Researcher: The target is a lipocalin-like domain-containing protein from Cyclobacteriaceae.

Target sequence: MKRPTLIYLLGMFLSSCALLEDNNSQVSTEVRNSSELTEILTSATGLSIITFIEDGRDKTSQFSGYIFSFNTDGSVRASLNGIDISGTYRVFRDDGRLELEMDFPLNSPLYELDDDWYFESKTSDTLSFEDSGDRLVFQF

Starting minibinder: NLRFRLKFVHRQYRLLYRAYPRDREVRYYYYEIKRFKDFYKRTGRYSFYELRRLERAVRYLKRRLGQ

The structures and outcomes here are all computed, not measured by experiment.

The first trial mutates the binder's first helix with Tyr17→His. Is this variant a weaker or stronger partner for the target?

Modeller: Stronger, the predictions say. Tyr17 only grazes target Arg90 and Asp94, whereas histidine hydrogen-bonds to Arg90. That bond may explain the gain, though contacts elsewhere also change. His17 joins the baseline.

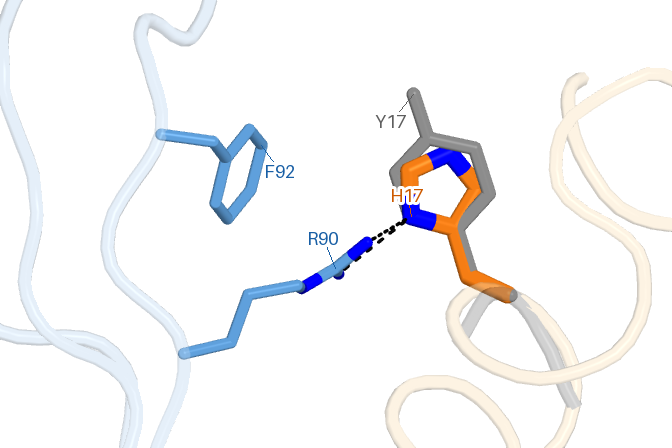
Tyr17→His near target Arg90 and Phe92, overlaid on the new pose, with the old side chain gray, the new one orange and target residues blue. In every panel, a dashed line is a polar contact in that particular model; the text goes by what most predictions agree on, which may be fewer bonds.

Researcher: Does Lys41→Ser, in the second helix, strengthen or weaken the complex?

Modeller: It is predicted to weaken it. Lysine forms salt bridges with target Asp55 and Asp134 and rests against Ser132. Short, neutral serine loses both bridges and only brushes Ser132. Lys41 stays.

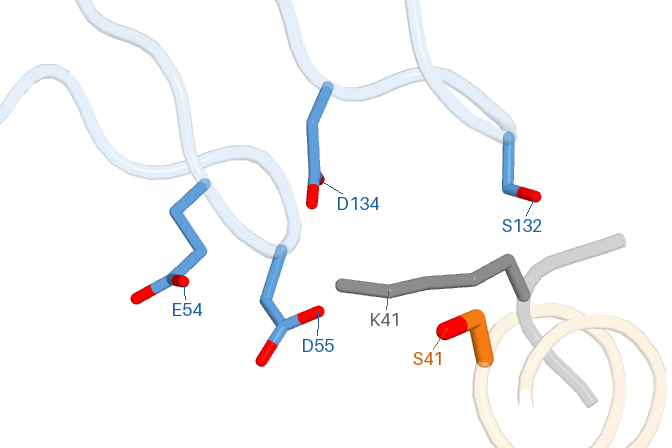
Lys41→Ser near target Asp55, Ser132 and Asp134.

Researcher: What do Tyr31→Trp in the second helix and Phe48→Leu in the third do to affinity?

Modeller: Nothing meaningful; predicted affinity holds steady. Tryptophan gives up tyrosine's hydrogen bond and close fit to target Asp94, so these may be dispensable. Position 48 has no lasting target contact either way. Neither mutation is kept.

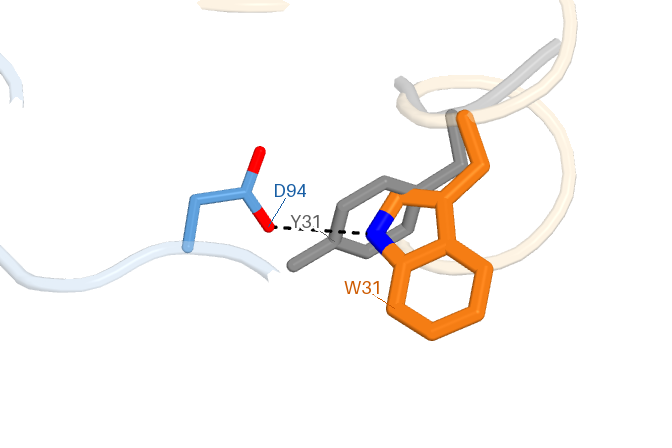
Tyr31→Trp near target Asp94.

Researcher: Is Phe39→Trp with Thr43→Val an upgrade?

Modeller: No, more of a sidegrade in the model. Neither second-helix position engages the target steadily, before or after. The baseline is unchanged.

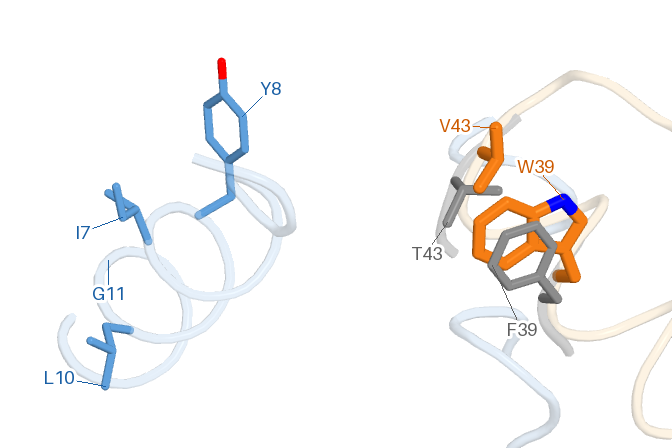
Phe39→Trp and Thr43→Val with target Ile7, Tyr8, Leu10 and Gly11.

Researcher: Do Leu2→Phe and Arg11→His, both in the first helix, make a weaker or stronger partner?

Modeller: Stronger, by prediction. Arg11 hydrogen-bonds to the backbone of target Phe104 and forms a salt bridge with Asp114. Histidine instead nestles against Asp103 and Asp114, hydrogen-bonding to the latter. Position 2 makes no steady contact, so His11 is the likelier cause, but this trial cannot separate them. Both carry forward.

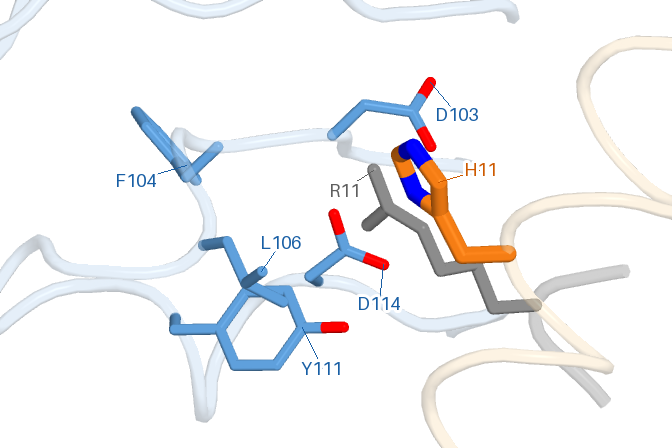
Arg11→His near target Asp103, Phe104 and Asp114.

Researcher: Does Arg14→Met with Arg42→Gln strengthen or weaken the complex?

Modeller: It weakens the modelled complex. Methionine at 14, in the first helix, still lies against target Glu101 and Asp115 but loses arginine's salt bridges to Asp103 and Asp114. A nonpolar side chain probably suits this acidic patch poorly, although the second-helix change at 42, without steady target contact, could contribute. Both are dropped.

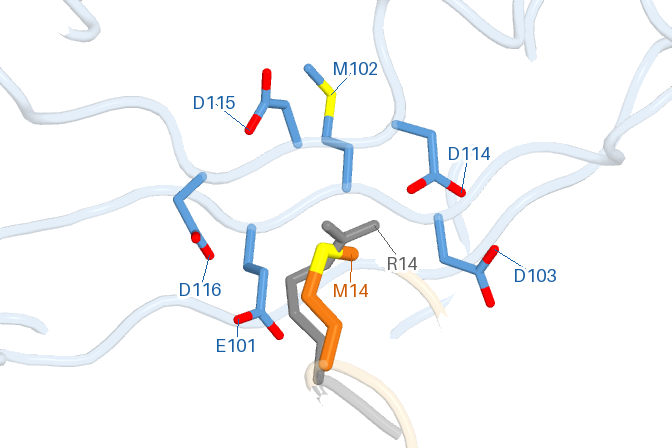
Arg14→Met near target Glu101, Asp103, Asp114 and Asp115.

Researcher: What does Arg14→His do to affinity?

Modeller: It raises the predicted affinity. The same salt bridges go, but histidine hydrogen-bonds to target Asp103 and Asp116 while fitting against Glu101, Asp103 and Asp115. Binder Lys7 also gains a salt bridge to Asp115. Well-placed hydrogen bonds seem to matter more here than a full positive charge. His14 enters the baseline.

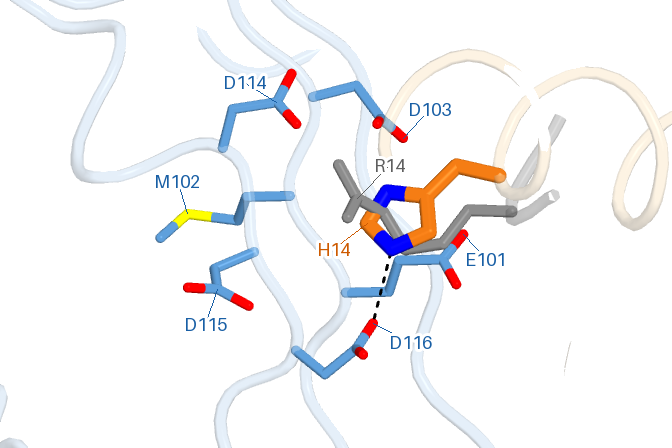
Arg14→His near target Glu101, Asp103, Asp115 and Asp116.

Researcher: Is His11→Asp an upgrade?

Modeller: No, a large predicted downgrade. In this baseline, His11 hydrogen-bonds to target Asp103 and Asp114 and also touches Leu106. Aspartate puts a negative charge beside both carboxylates, and the binder shifts, plausibly through repulsion. His11 stays.

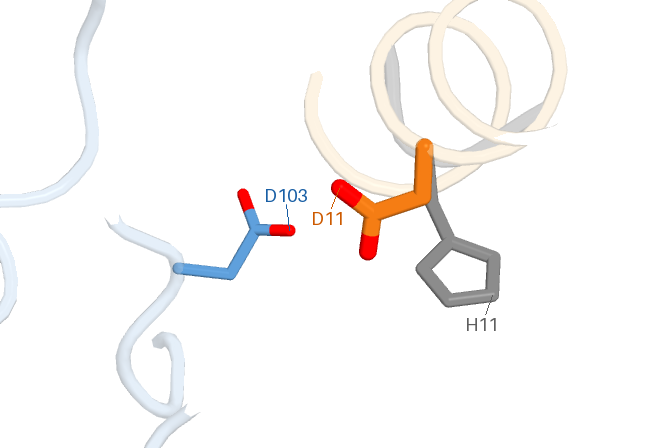
His11→Asp near target Asp103, with the old binder laid onto the new pose.

Researcher: Is the Tyr30→Leu variant, changed in the second helix, a weaker or stronger partner?

Modeller: Weaker, according to the model. Tyr30 hydrogen-bonds to target Glu101, which leucine's side chain cannot do. Leucine settles against Phe92 and the binder moves. The new hydrophobic contact apparently fails to compensate, so Tyr30 remains.

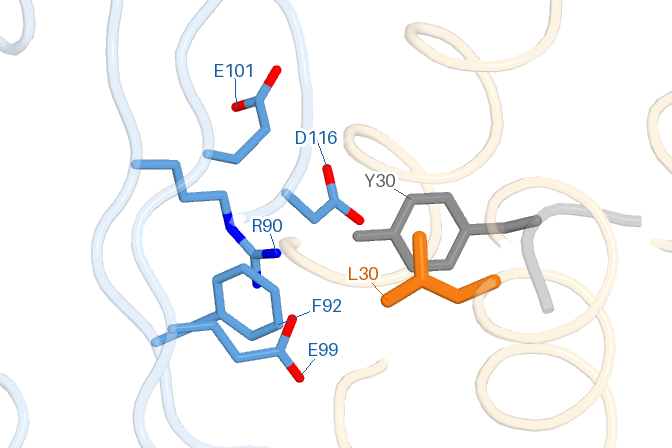
Tyr30→Leu near target Phe92 and Glu101.

Researcher: Does Tyr30→Phe with Lys37→Phe strengthen or weaken the complex?

Modeller: It is expected to weaken it greatly. The model cannot place this binder reliably, so its new contacts are unknown. The pair removes the hydroxyl that bonds to target Glu101 and the second-helix charge that bridges Asp115, Asp116 and Asp131. Either loss could matter, and neither mutation is kept.

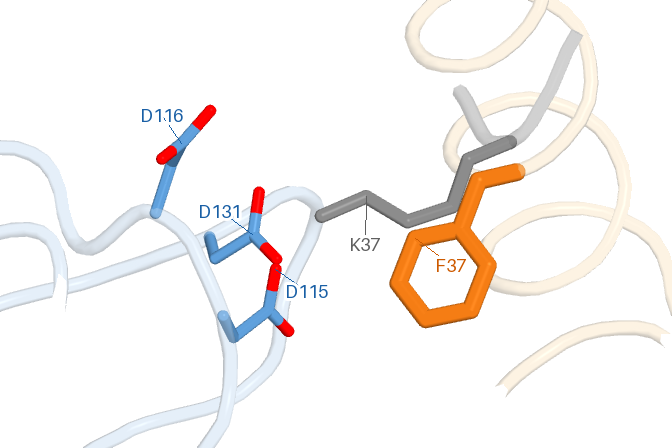
Lys37→Phe with target Asp115, Asp116 and Asp131.

Researcher: What does the reversion His11→Arg do to affinity?

Modeller: It lowers the predicted affinity sharply. Arginine reaches target Leu106 and the backbone of Phe104 but loses histidine's hydrogen bonds to Asp103 and Asp114. This isolates position 11: in the present baseline, the compact ring seems to fit those aspartates better than a long positive side chain. His11 is retained.

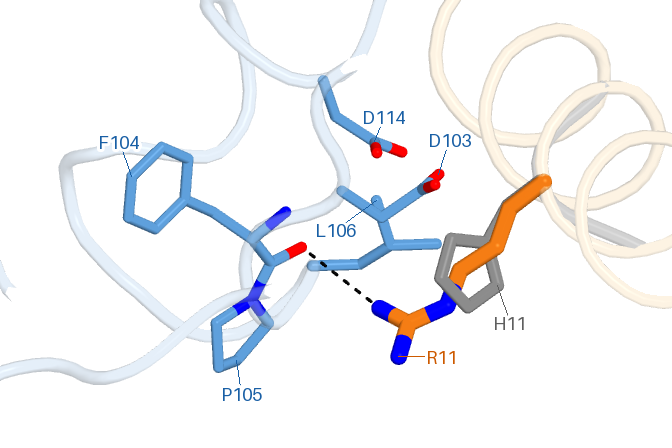
His11→Arg near target Asp103, Phe104, Leu106 and Asp114, overlaid on the new pose.

Researcher: Is Lys34→Arg with Lys37→Glu, both in the second helix, an upgrade?

Modeller: No, a steep downgrade in the predictions. Arg34 keeps lysine's salt bridges to target Asp94 and Glu99, adds one to Asp116 and hydrogen-bonds to Tyr118. Glu37, however, faces Asp115, Asp116 and Asp131 with their own charge. That repulsion is the likely cause, though it is not isolated. Both lysines stay.

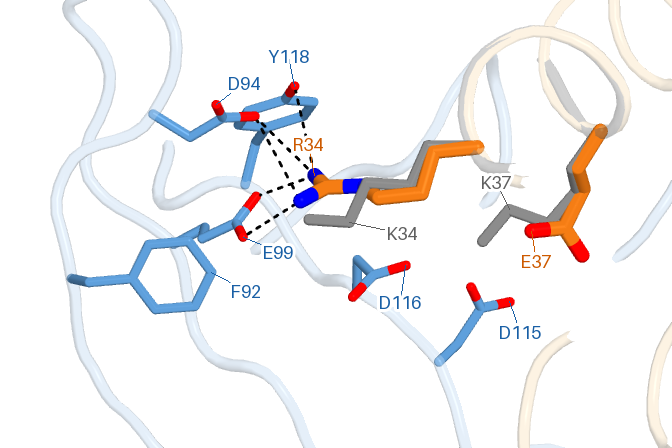
Lys34→Arg and Lys37→Glu near target Asp94, Glu99, Asp115 and Asp116, overlaid on the new pose.

Researcher: Do His11→Thr and Lys37→Tyr make a weaker or stronger partner?

Modeller: Much weaker, the model suggests, with no trustworthy binding arrangement. Threonine may be too short to replace histidine's bonds to target Asp103 and Asp114, and tyrosine lacks the charge for lysine's salt bridges. Their shares cannot be separated, and the baseline stands.

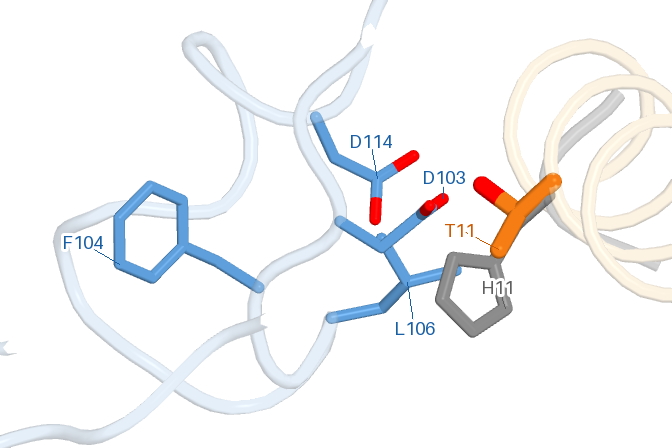
His11→Thr near target Asp103 and Asp114, with the variant laid onto the earlier pose.

Researcher: Does Arg3→Trp, early in the first helix, strengthen or weaken the complex?

Modeller: It weakens the computed complex severely. Arg3 forms salt bridges with target Glu54 and Asp55, despite the positive Arg57 and Lys59 nearby. Tryptophan merely skims Tyr111, suggesting that the acidic loop needs a positive partner. Arg3 remains.

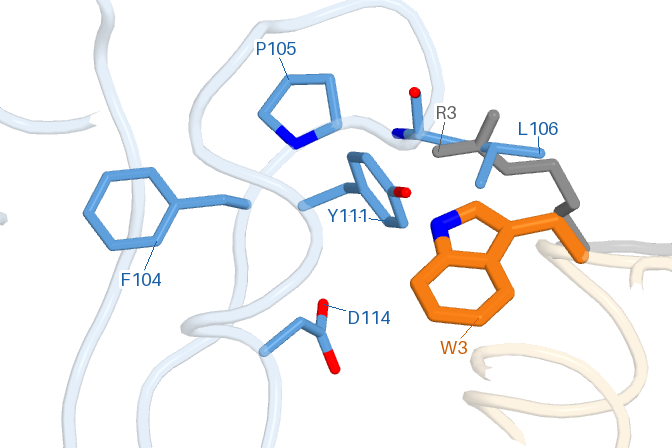
Arg3→Trp near target Leu106 and Tyr111, overlaid on the new pose.

Researcher: What do Arg18→His, in the first helix, and Lys34→Arg do to affinity?

Modeller: Together they lower it in the model. His18 replaces arginine's like-charge encounter with target Arg90 with a hydrogen bond, but loses salt bridges to Glu101 and Asp103 and a hydrogen bond to Thr88. Arg34 again adds Asp116 and Tyr118. The losses at 18 may dominate, but Arg34 has not appeared alone and cannot be cleared. Neither is adopted.

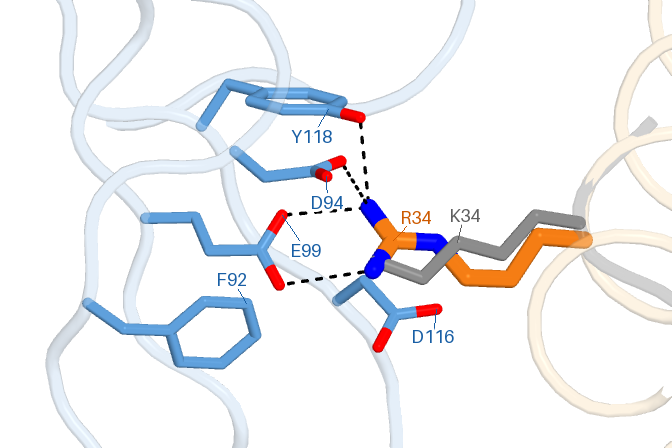
Lys34→Arg near target Asp94, Glu99, Asp116 and Tyr118.

Researcher: Is Lys7→His, in the first helix, an upgrade?

Modeller: No, a major downgrade by prediction. Lysine lies along target Leu106, hydrogen-bonds to the backbone of Asp114 and forms a salt bridge with Asp115. Histidine trades all this for contact with Tyr111, probably lacking the reach and charge. Lys7 stays.

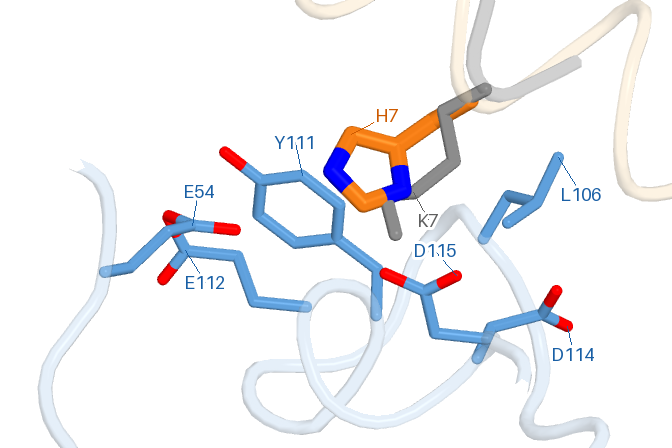
Lys7→His near target Leu106, Tyr111, Asp114 and Asp115.

Researcher: On the present baseline, is Lys41→Ser a weaker or stronger partner?

Modeller: Far weaker, as modelled, and this time the binder's placement is uncertain. Serine cannot supply lysine's salt bridges to target Asp55 and Asp134, which now look important in both backgrounds. Lys41 is kept.

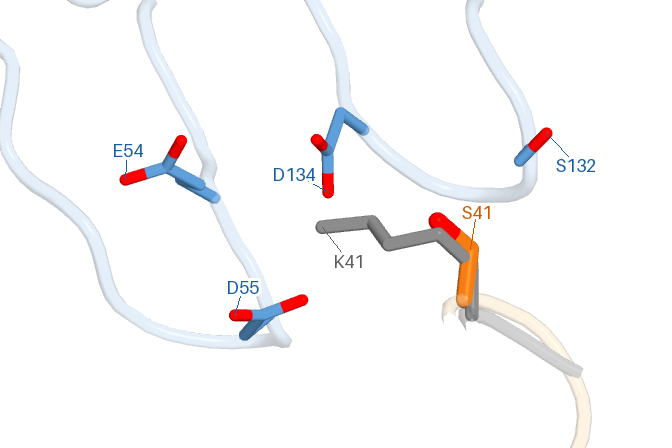
Lys41→Ser near target Asp55, Ser132 and Asp134, with the variant laid onto the earlier pose.

Researcher: Does His17→Trp with Lys37→His strengthen or weaken the complex?

Modeller: It is predicted to weaken it substantially. Trp17 loses the hydrogen bond to target Arg90, and His37 offers only glancing contact with Asp115 and Asp131 in place of lysine's salt bridges. Both changes may contribute, and both are discarded.

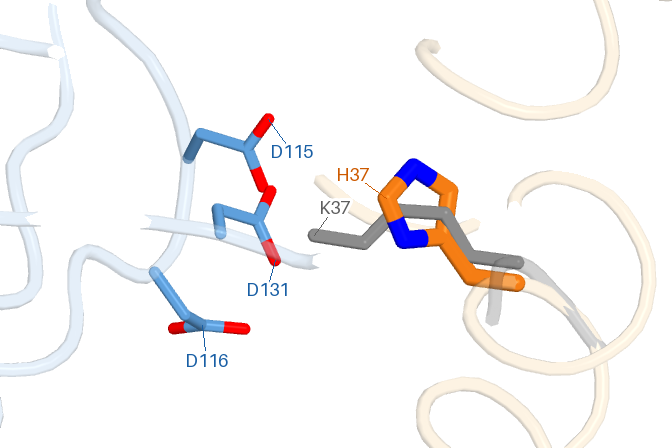
Lys37→His near target Asp115, Asp116 and Asp131.

Researcher: What does His10→Arg, in the first helix, do to affinity?

Modeller: It cuts the predicted affinity heavily. His10 touches target Asp115 and hydrogen-bonds to Asp116, while arginine forms salt bridges with both, so its own contacts do not explain the drop. Binder Lys7 loses its bridge to Asp115, however, and His11 loses its hold on Asp114. Arginine may be disrupting its neighbours. His10 stays.

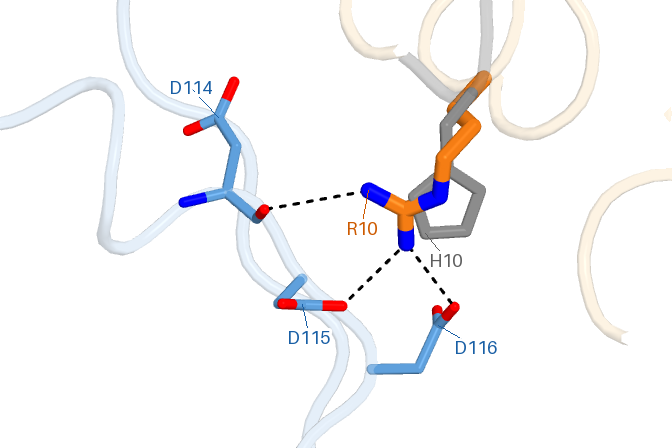
His10→Arg near target Asp114, Asp115 and Asp116.

Researcher: Which design is best overall?

Modeller: The one carrying Leu2→Phe, Arg11→His, Arg14→His and Tyr17→His. It is predicted to bind far better than the start, with a confidently modelled interface.

Final sequence: NFRFRLKFVHHQYHLLHRAYPRDREVRYYYYEIKRFKDFYKRTGRYSFYELRRLERAVRYLKRRLGQ

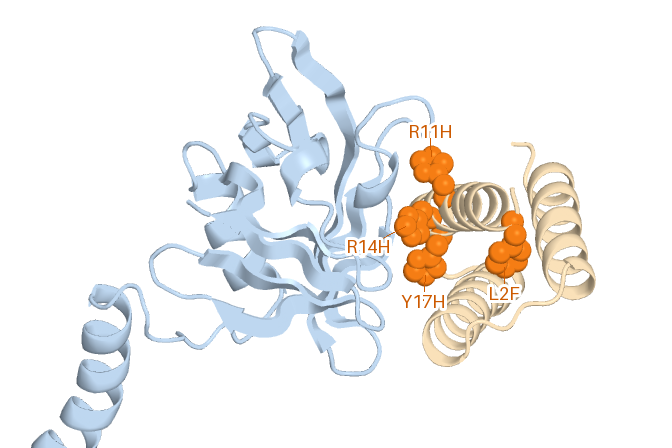
The final complex, with the target pale blue, the binder pale orange and side chains that differ from the start as orange spheres.

Researcher: What does this target want from a binder?

Modeller: The predictions favor long, positive side chains spread across its acidic surface. Binder Arg3 meets target Glu54 and Asp55, Lys7 meets Asp115, and Lys41 meets Asp55 and Asp134. Arg18, Lys34 and Lys37 also form salt bridges and look worth keeping, though they were only changed in pairs.

Along the middle of the first helix, the predictions favor histidine over arginine at 10, 11 and 14, where it hydrogen-bonds to the target's cluster of Asp103, Asp114 and Asp116. They also favor His17 against target Arg90 and Tyr30 against Glu101, while binder Phe4 and Phe8 supply hydrophobic contact with Leu106.

They argue against placing acidic residues opposite the target's aspartates, trading polar anchors for hydrophobic bulk, or adding a salt bridge at the expense of neighbouring contacts.